The starting design is a 68-residue helical minibinder, and its target is a HEPN domain-containing protein.

Target sequence: MRHSRAEAERWLGQAENDLASAGVLAREGFAAQACFTCQQAAEKALKALHYWGGARFVLGHSLVELLGPLLPQYPQLARLQEAAQRLDQYYIPTRYPNGLPGGAPFQVYTKTQAAEAVASAQDFVALVRAAVGPR

Starting design: VVKARDVFRKILKNGSARNFFDQQLRLVDELADVIINPDASAAEKRAARRELRIAKRLYEKYGRRFAR

Folding the sequences together gives this model.
Amino acid sequence: MRHSRAEAERWLGQAENDLASAGVLAREGFAAQACFTCQQAAEKALKALHYWGGARFVLGHSLVELLGPLLPQYPQLARLQEAAQRLDQYYIPTRYPNGLPGGAPFQVYTKTQAAEAVASAQDFVALVRAAVGPR
Amino acid sequence: VVKARDVFRKILKNGSARNFFDQQLRLVDELADVIINPDASAAEKRAARRELRIAKRLYEKYGRRFAR
Repeated sequence: MRHSRAEAERWLGQAENDLASAGVLAREGFAAQACFTCQQAAEKALKALHYWGGARFVLGHSLVELLGPLLPQYPQLARLQEAAQRLDQYYIPTRYPNGLPGGAPFQVYTKTQAAEAVASAQDFVALVRAAVGPR
Repeated sequence: VVKARDVFRKILKNGSARNFFDQQLRLVDELADVIINPDASAAEKRAARRELRIAKRLYEKYGRRFAR
């Protein structure tokens, strides 16, 4: 029990760090990197919440898939389901080197997309921090 | 603080389009981590911001070649 709560705080701290980094990257004009880092922040926040609830192992990268099992205990997450779908589009795993066809990701992502991604990731992190409690 | 020119030199020497985004992501993430680190000195943060601006210029200069 104490180890899973310590694990939850470790993941949430990493999520908070990723969110702060994404903010810097968005402001400095690295829209693609900011969007990816926002997906990572939200993923780590949801994993933290799984560990907070006693999970022994949490696998996967999809926010939609991570969010679904949490809804019975945390119905407030329902309002984030569309944001989870949007952020999932920004996950680019290393085993998919081709990425999206057409222009490079750094040239098709907009400052507006990055700002929206940061706001969405903030919502995930804040919701999970409220559930887990202060550091 | 990591030097953006040194990283881009290695990317261009050894890089393919596949590795360009991963290595560029690592560079800018490392620089952003310095900027958000409360234990980093003001000088270190200024250096990291300067290297981010250099990275952005190099990214704009060479990134279009990898997009084609």

The binder's second helix supplies most contacts. Its V28, A32, I35 and I36 lie along the target's N17 to Q33 stretch, its Q24 and D33 hydrogen-bond to target Q33 and S21, and its R18 and F21 meet target P97 and P105. From the third helix, binder L52 and K56 rest on target F30, and binder Y59 on target F106.

All structures and binding outcomes here are computed, and none has been measured. Each candidate is compared with the parent sequence, the best design so far.

## Candidate 1

Q: Does I36V undermine what the starting design does well?

A: No, it is predicted to build on it. Valine, one carbon smaller, keeps the contact with target A20 and gives up target N17, whose polar side chain may be a poor partner for isoleucine. I36V enters the parent sequence.

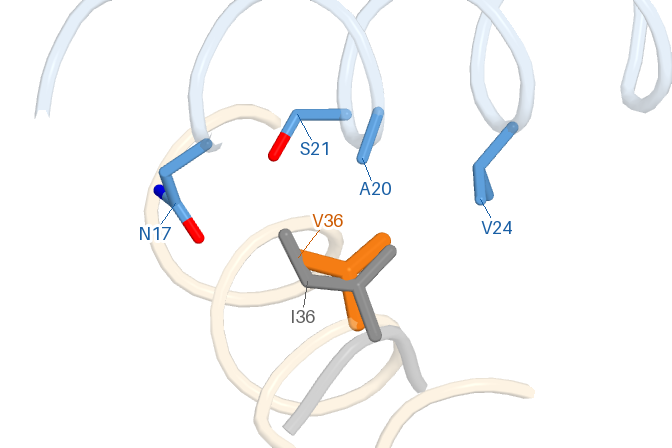
I36V beside target N17, A20, S21 and V24, with the old side chain gray, the new one orange and target residues blue. Each close-up shows one of several predicted models, with close polar atoms joined by dashes; only those that persist from model to model count as bonds in the text.

## Candidate 2

Q: Does A17E/F21Y/R53I lose or gain affinity?

A: It loses predicted affinity, and no reliable pose emerges. Of the edited residues, only F21 has a steady contact in the parent sequence, with target P105. An added hydroxyl may suit that nonpolar spot poorly, but the edits cannot be separated.

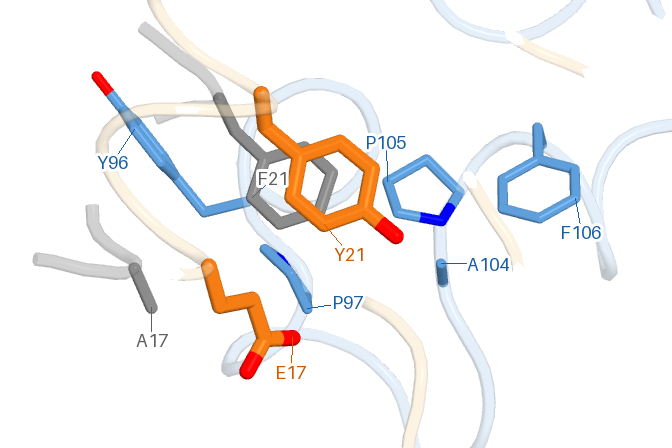
F21Y and A17E near target Y96, P97, P105 and F106.

## Candidate 3

Q: Does D22P/E60R/R68F weaken the interaction?

A: Yes, the modelled interaction weakens, and the binder's placement becomes uncertain. Little direct contact is at stake, since only R68 grazes the target, at G102. Proline may instead disrupt the second helix, as it lacks the backbone hydrogen a helix needs.

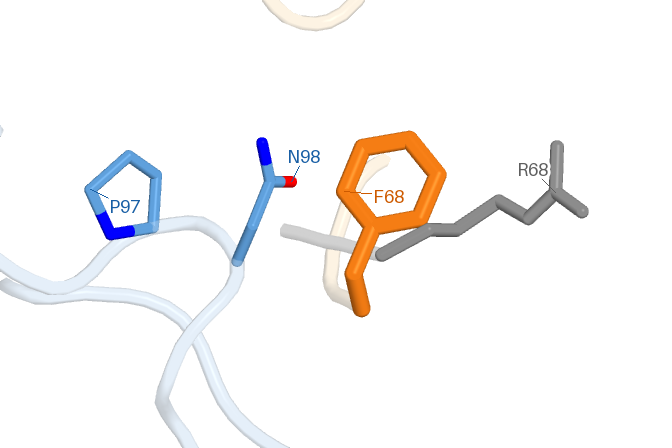
R68F near target P97 and N98.

## Candidate 4

Q: Does D33N/K56E/E60L undermine the parent sequence?

A: Yes, predicted binding falls, with no dependable pose. In the parent sequence, D33 hydrogen-bonds to target N17 and S21, and K56 lies on target F30. Glutamate at 56 would put negative charge near target E28, one possible cause among these edits.

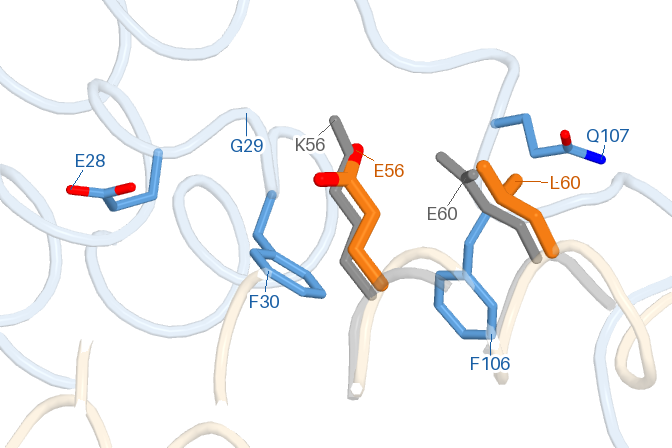
K56E and E60L with target E28, F30 and F106.

## Candidate 5

Q: Is affinity lost or gained with L25V/I35V/L52V?

A: Much is lost in the prediction, and the binder finds no convincing placement. The edits shorten the side chains that meet target Q33, V24 and the E28/F30 pair, respectively. Valine may not reach as far, and it favors helices less than leucine does.

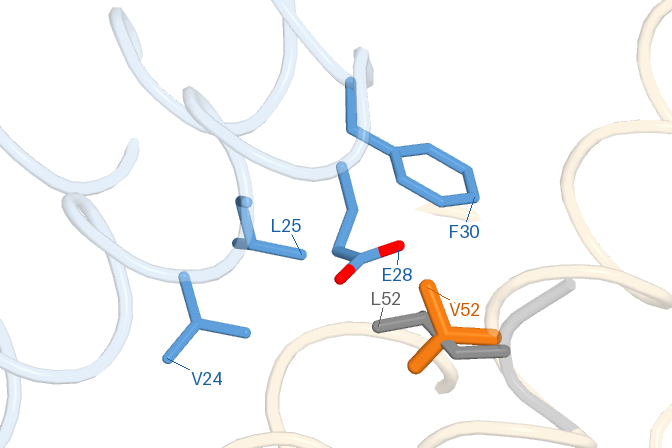
L52V, laid onto the earlier design's pose, with target V24, L25, E28 and F30.

## Candidate 6

Q: Does F21V/D33E/E60D weaken the interaction?

A: No, the predicted interaction is essentially unaffected, although the pose shifts. Binder V21 only brushes target P105, and binder E33 trades hydrogen bonds to target N17 and S21 for faint contact. Position 60 remains without a partner. The original contacts may be dispensable. The parent sequence stands.

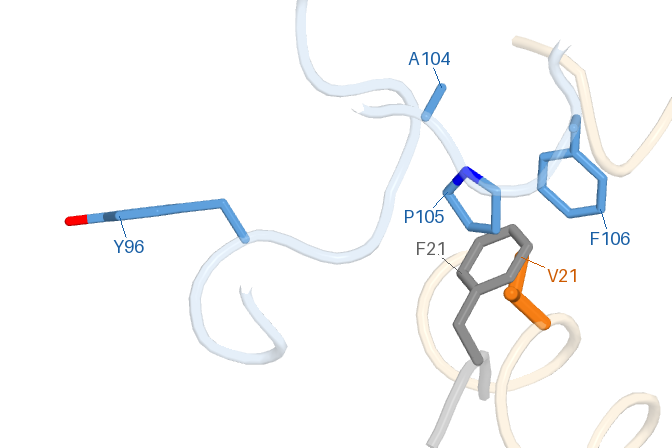
F21V beside target Y96, A104, P105 and F106.

## Candidate 7

Q: Does K56V undermine the parent sequence's hold on the target?

A: Yes, severely in the model, which can no longer place the binder with confidence. Lysine's long carbon chain lies against target F30, with its positive tip near target E28. Valine offers neither reach nor charge, and this lone edit suggests that at least one matters.

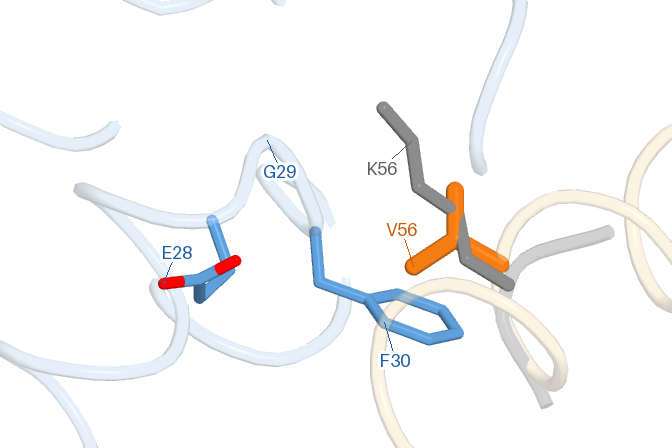
K56V beside target E28, G29 and F30.

## Candidate 8

Q: Could you tell me whether R18E/D33R/R64P loses or gains affinity?

A: It gains a great deal of predicted affinity. Binder R33 forms a salt bridge with target D18, replacing the hydrogen bonds to target N17 and S21. Binder E18 settles against target P97, where arginine had no steady contact, and binder P64 skims target F106. The charge pair is an appealing explanation, though it is not isolated. All three edits carry forward.

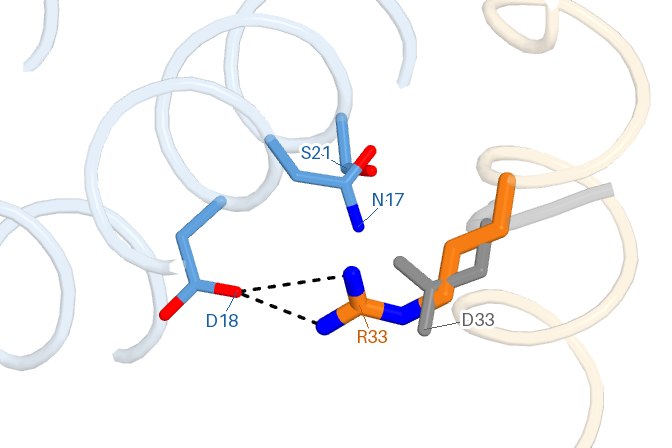
D33R with target N17, D18 and S21.

## Candidate 9

Q: Does D29T weaken the interaction?

A: No, the computed interaction tightens. Aspartate has no lasting contact here, while threonine lightly touches target L25 and T37. Removing a charge beside the nonpolar patch probably helps more than these faint contacts do. D29T joins the parent sequence.

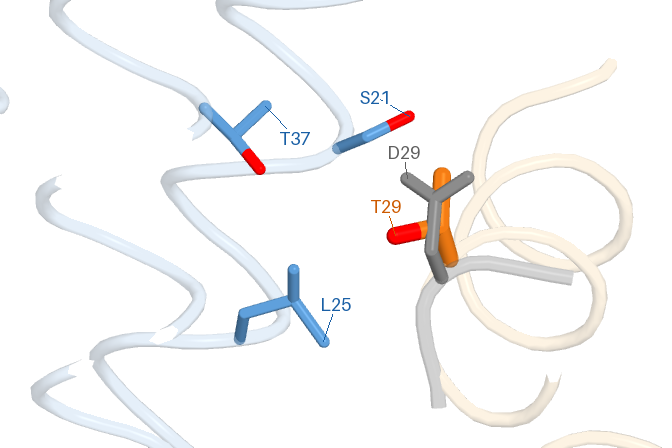
D29T near target S21, L25 and T37.

## Candidate 10

Q: Does P64W undermine the parent sequence?

A: No, it is predicted to keep pace. Proline sits against target F106, whereas tryptophan finds no steady partner. Binder Y59 gains a hydrogen bond to that target residue's backbone, perhaps offsetting the loss. P64 stays.

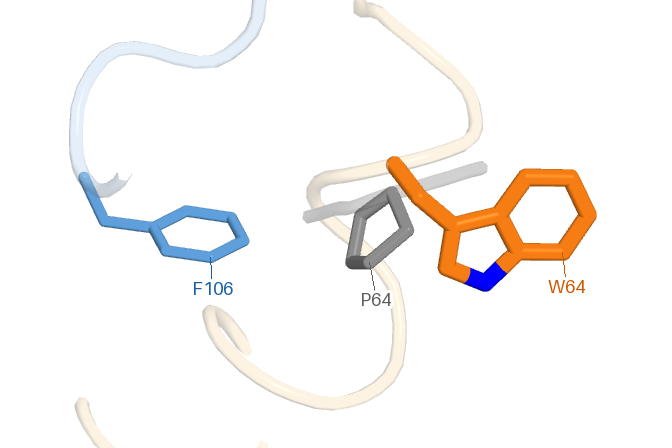
P64W beside target F106.

## Candidate 11

Q: Does affinity fall or rise with D22E/L25F/V28T?

A: Predicted affinity falls. Binder position 22 loses a salt bridge with target R95, and binder F25 exchanges target F36 for target A32. Binder T28 keeps target F30 but lets go of target L25 and Q33, plausibly because a hydroxyl suits this greasy patch poorly. Any of these could contribute, despite binder E18 gaining contact with target P97.

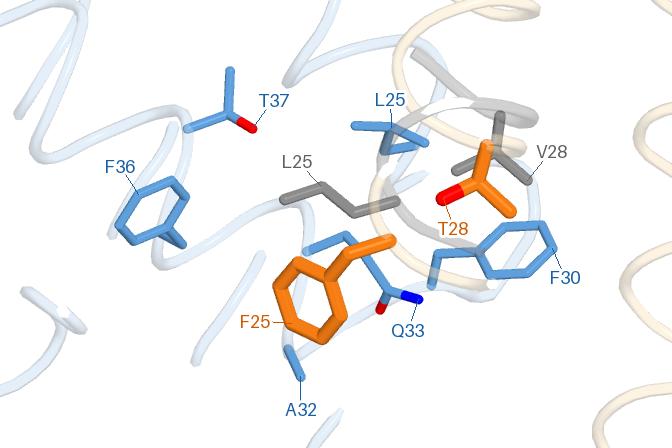
L25F and V28T among target L25, F30, A32, Q33 and F36.

## Candidate 12

Q: Does A32V/A55E/A67V weaken the interaction?

A: Yes, the modelled interaction weakens sharply. Binder V32 still meets target S21, V24 and L25, but binder L25 loses target F36 and binder V28 loses target L25. Extra bulk at 32 may prop the helix away. Binder E55 also brings charge beside target F30. New contacts from binder V67 to target G103 and A104, and binder E60 to target F106, do not compensate.

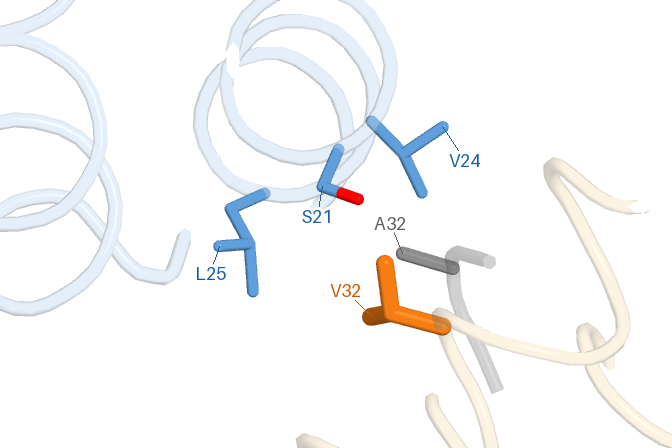
A32V against target S21, V24 and L25.

## Candidate 13

Q: Does I35V alone undermine the parent sequence?

A: No, predicted binding holds level. Valine still reaches target V24, while binder D22 picks up target T94 and binder L52 loses target E28. This suggests that the leucine edits matter more in candidate 5. The parent sequence is unchanged.

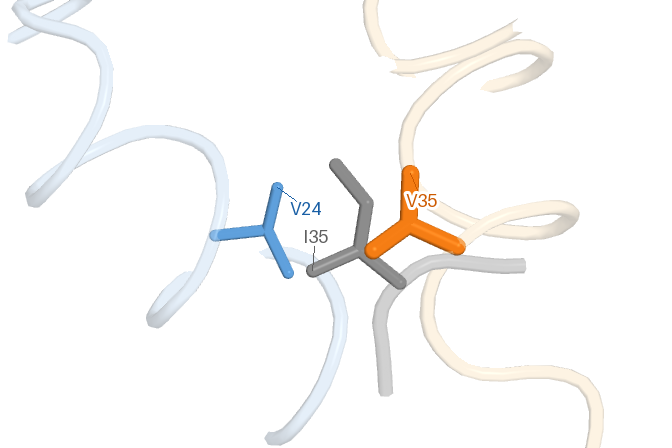
I35V beside target V24.

## Candidate 14

Q: Does A32L lose or gain affinity?

A: It loses heavily in the prediction. Leucine gives up target S21 and the pose moves. Binder L25 loses target Q33 and F36, and binder V28 loses target L25. Binder R53 gains a salt bridge with target E28, but binder R49 approaches the like-charged target R27. This single edit points to a site too tight for much more than alanine.

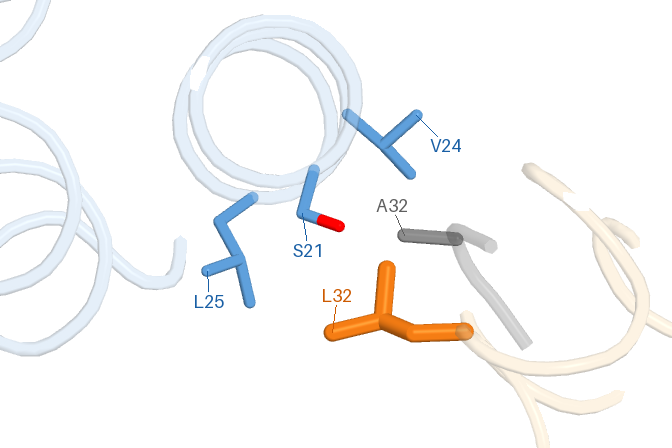
A32L against target S21, V24 and L25.

## Candidate 15

Q: Does A32E/K56L/Y59F weaken the interaction?

A: Yes, greatly in the model, leaving no trustworthy pose. Glutamate brings bulk and charge to the snug site at target S21, V24 and L25. Leucine replaces the lysine lying along target E28, G29 and F30, and the ring meeting target F30 and F106 loses its hydroxyl. The first two edits echo earlier losses, so Y59F cannot be judged.

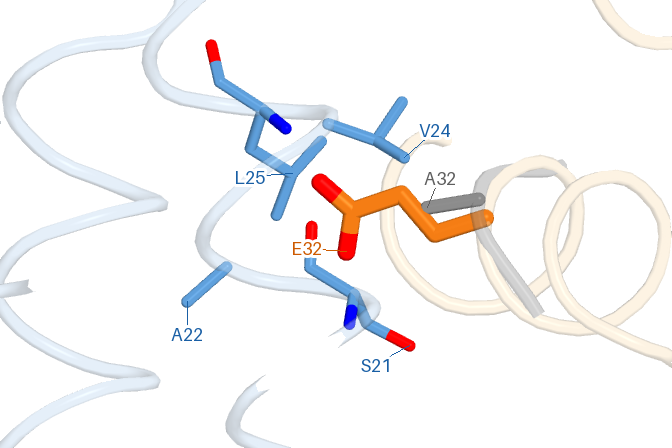
A32E, laid onto the earlier design's pose, with target S21, A22, V24 and L25.

## Candidate 16

Q: Does D6E/Q24V/I35V undermine the parent sequence?

A: No, it is predicted to improve on it. Binder V24 grazes target F30 and Q33 as glutamine did, V35 keeps its contact, and E6 has none. Binder F21 gains target A32. Since I35V alone is neutral, a nonpolar residue at 24 may be helping, but the contacts do not settle this. All three edits are kept.

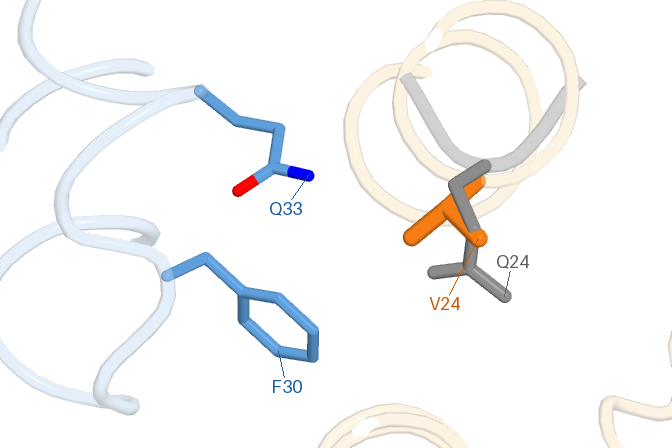
Q24V beside target F30 and Q33.

## Candidate 17

Q: Is affinity lost or gained with D22M/V24A/R33Q?

A: The model predicts a loss. Binder Q33 cannot form the salt bridge with target D18 and only brushes target N17 and S21. Binder A24 slips off target F30, while binder M22 gains target T94. The result fits a useful charge pair at 33, without isolating it.

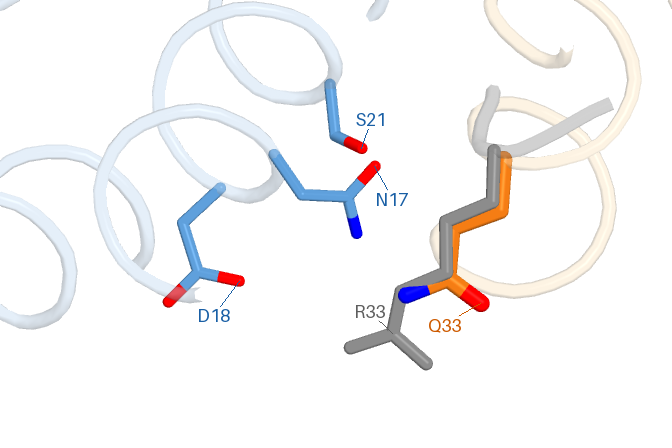
R33Q with target N17, D18 and S21.

## What this target wants

Candidate 16 is the best overall, carrying D6E/R18E/Q24V/D29T/R33 in place of D33, together with I35V/I36V/R64P. It has a confidently modelled interface and far better predicted binding than the start.

Final design: VVKAREVFRKILKNGSAENFFDQVLRLVTELARVVVNPDASAAEKRAARRELRIAKRLYEKYGPRFAR

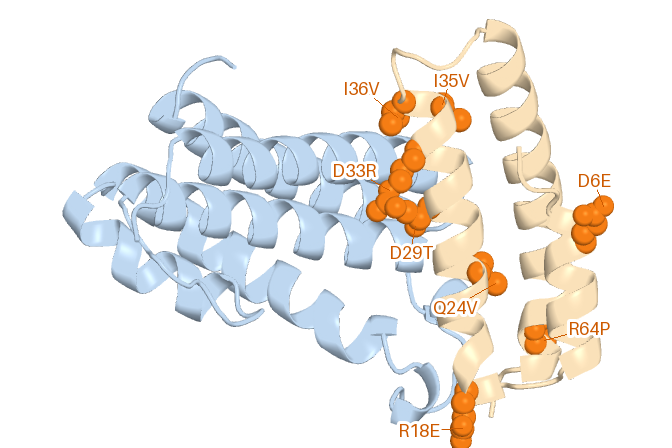
The final complex, with the target pale blue, the binder pale orange and side chains that differ from the start as orange spheres.

The predictions favor a close nonpolar fit along the second helix: alanine at binder 32 against target S21, V24 and L25, valine at binder 36 over target A20, and valine or isoleucine at 35. Uncharged threonine beats aspartate at 29. Binder L25, on target Q33 and F36, and binder V28, on target L25 and F30, appear worth keeping, though neither is tested alone.

Around this core, the predictions favor lysine at binder 56 along target E28 to F30 and, less certainly, arginine at binder 33 opposite target D18. Binder L52 and Y59 complete the cover of target F30, while positions 21 and 64 seem more tolerant. The clearest things to avoid are larger side chains at 32 and replacing the long, positive one at 56.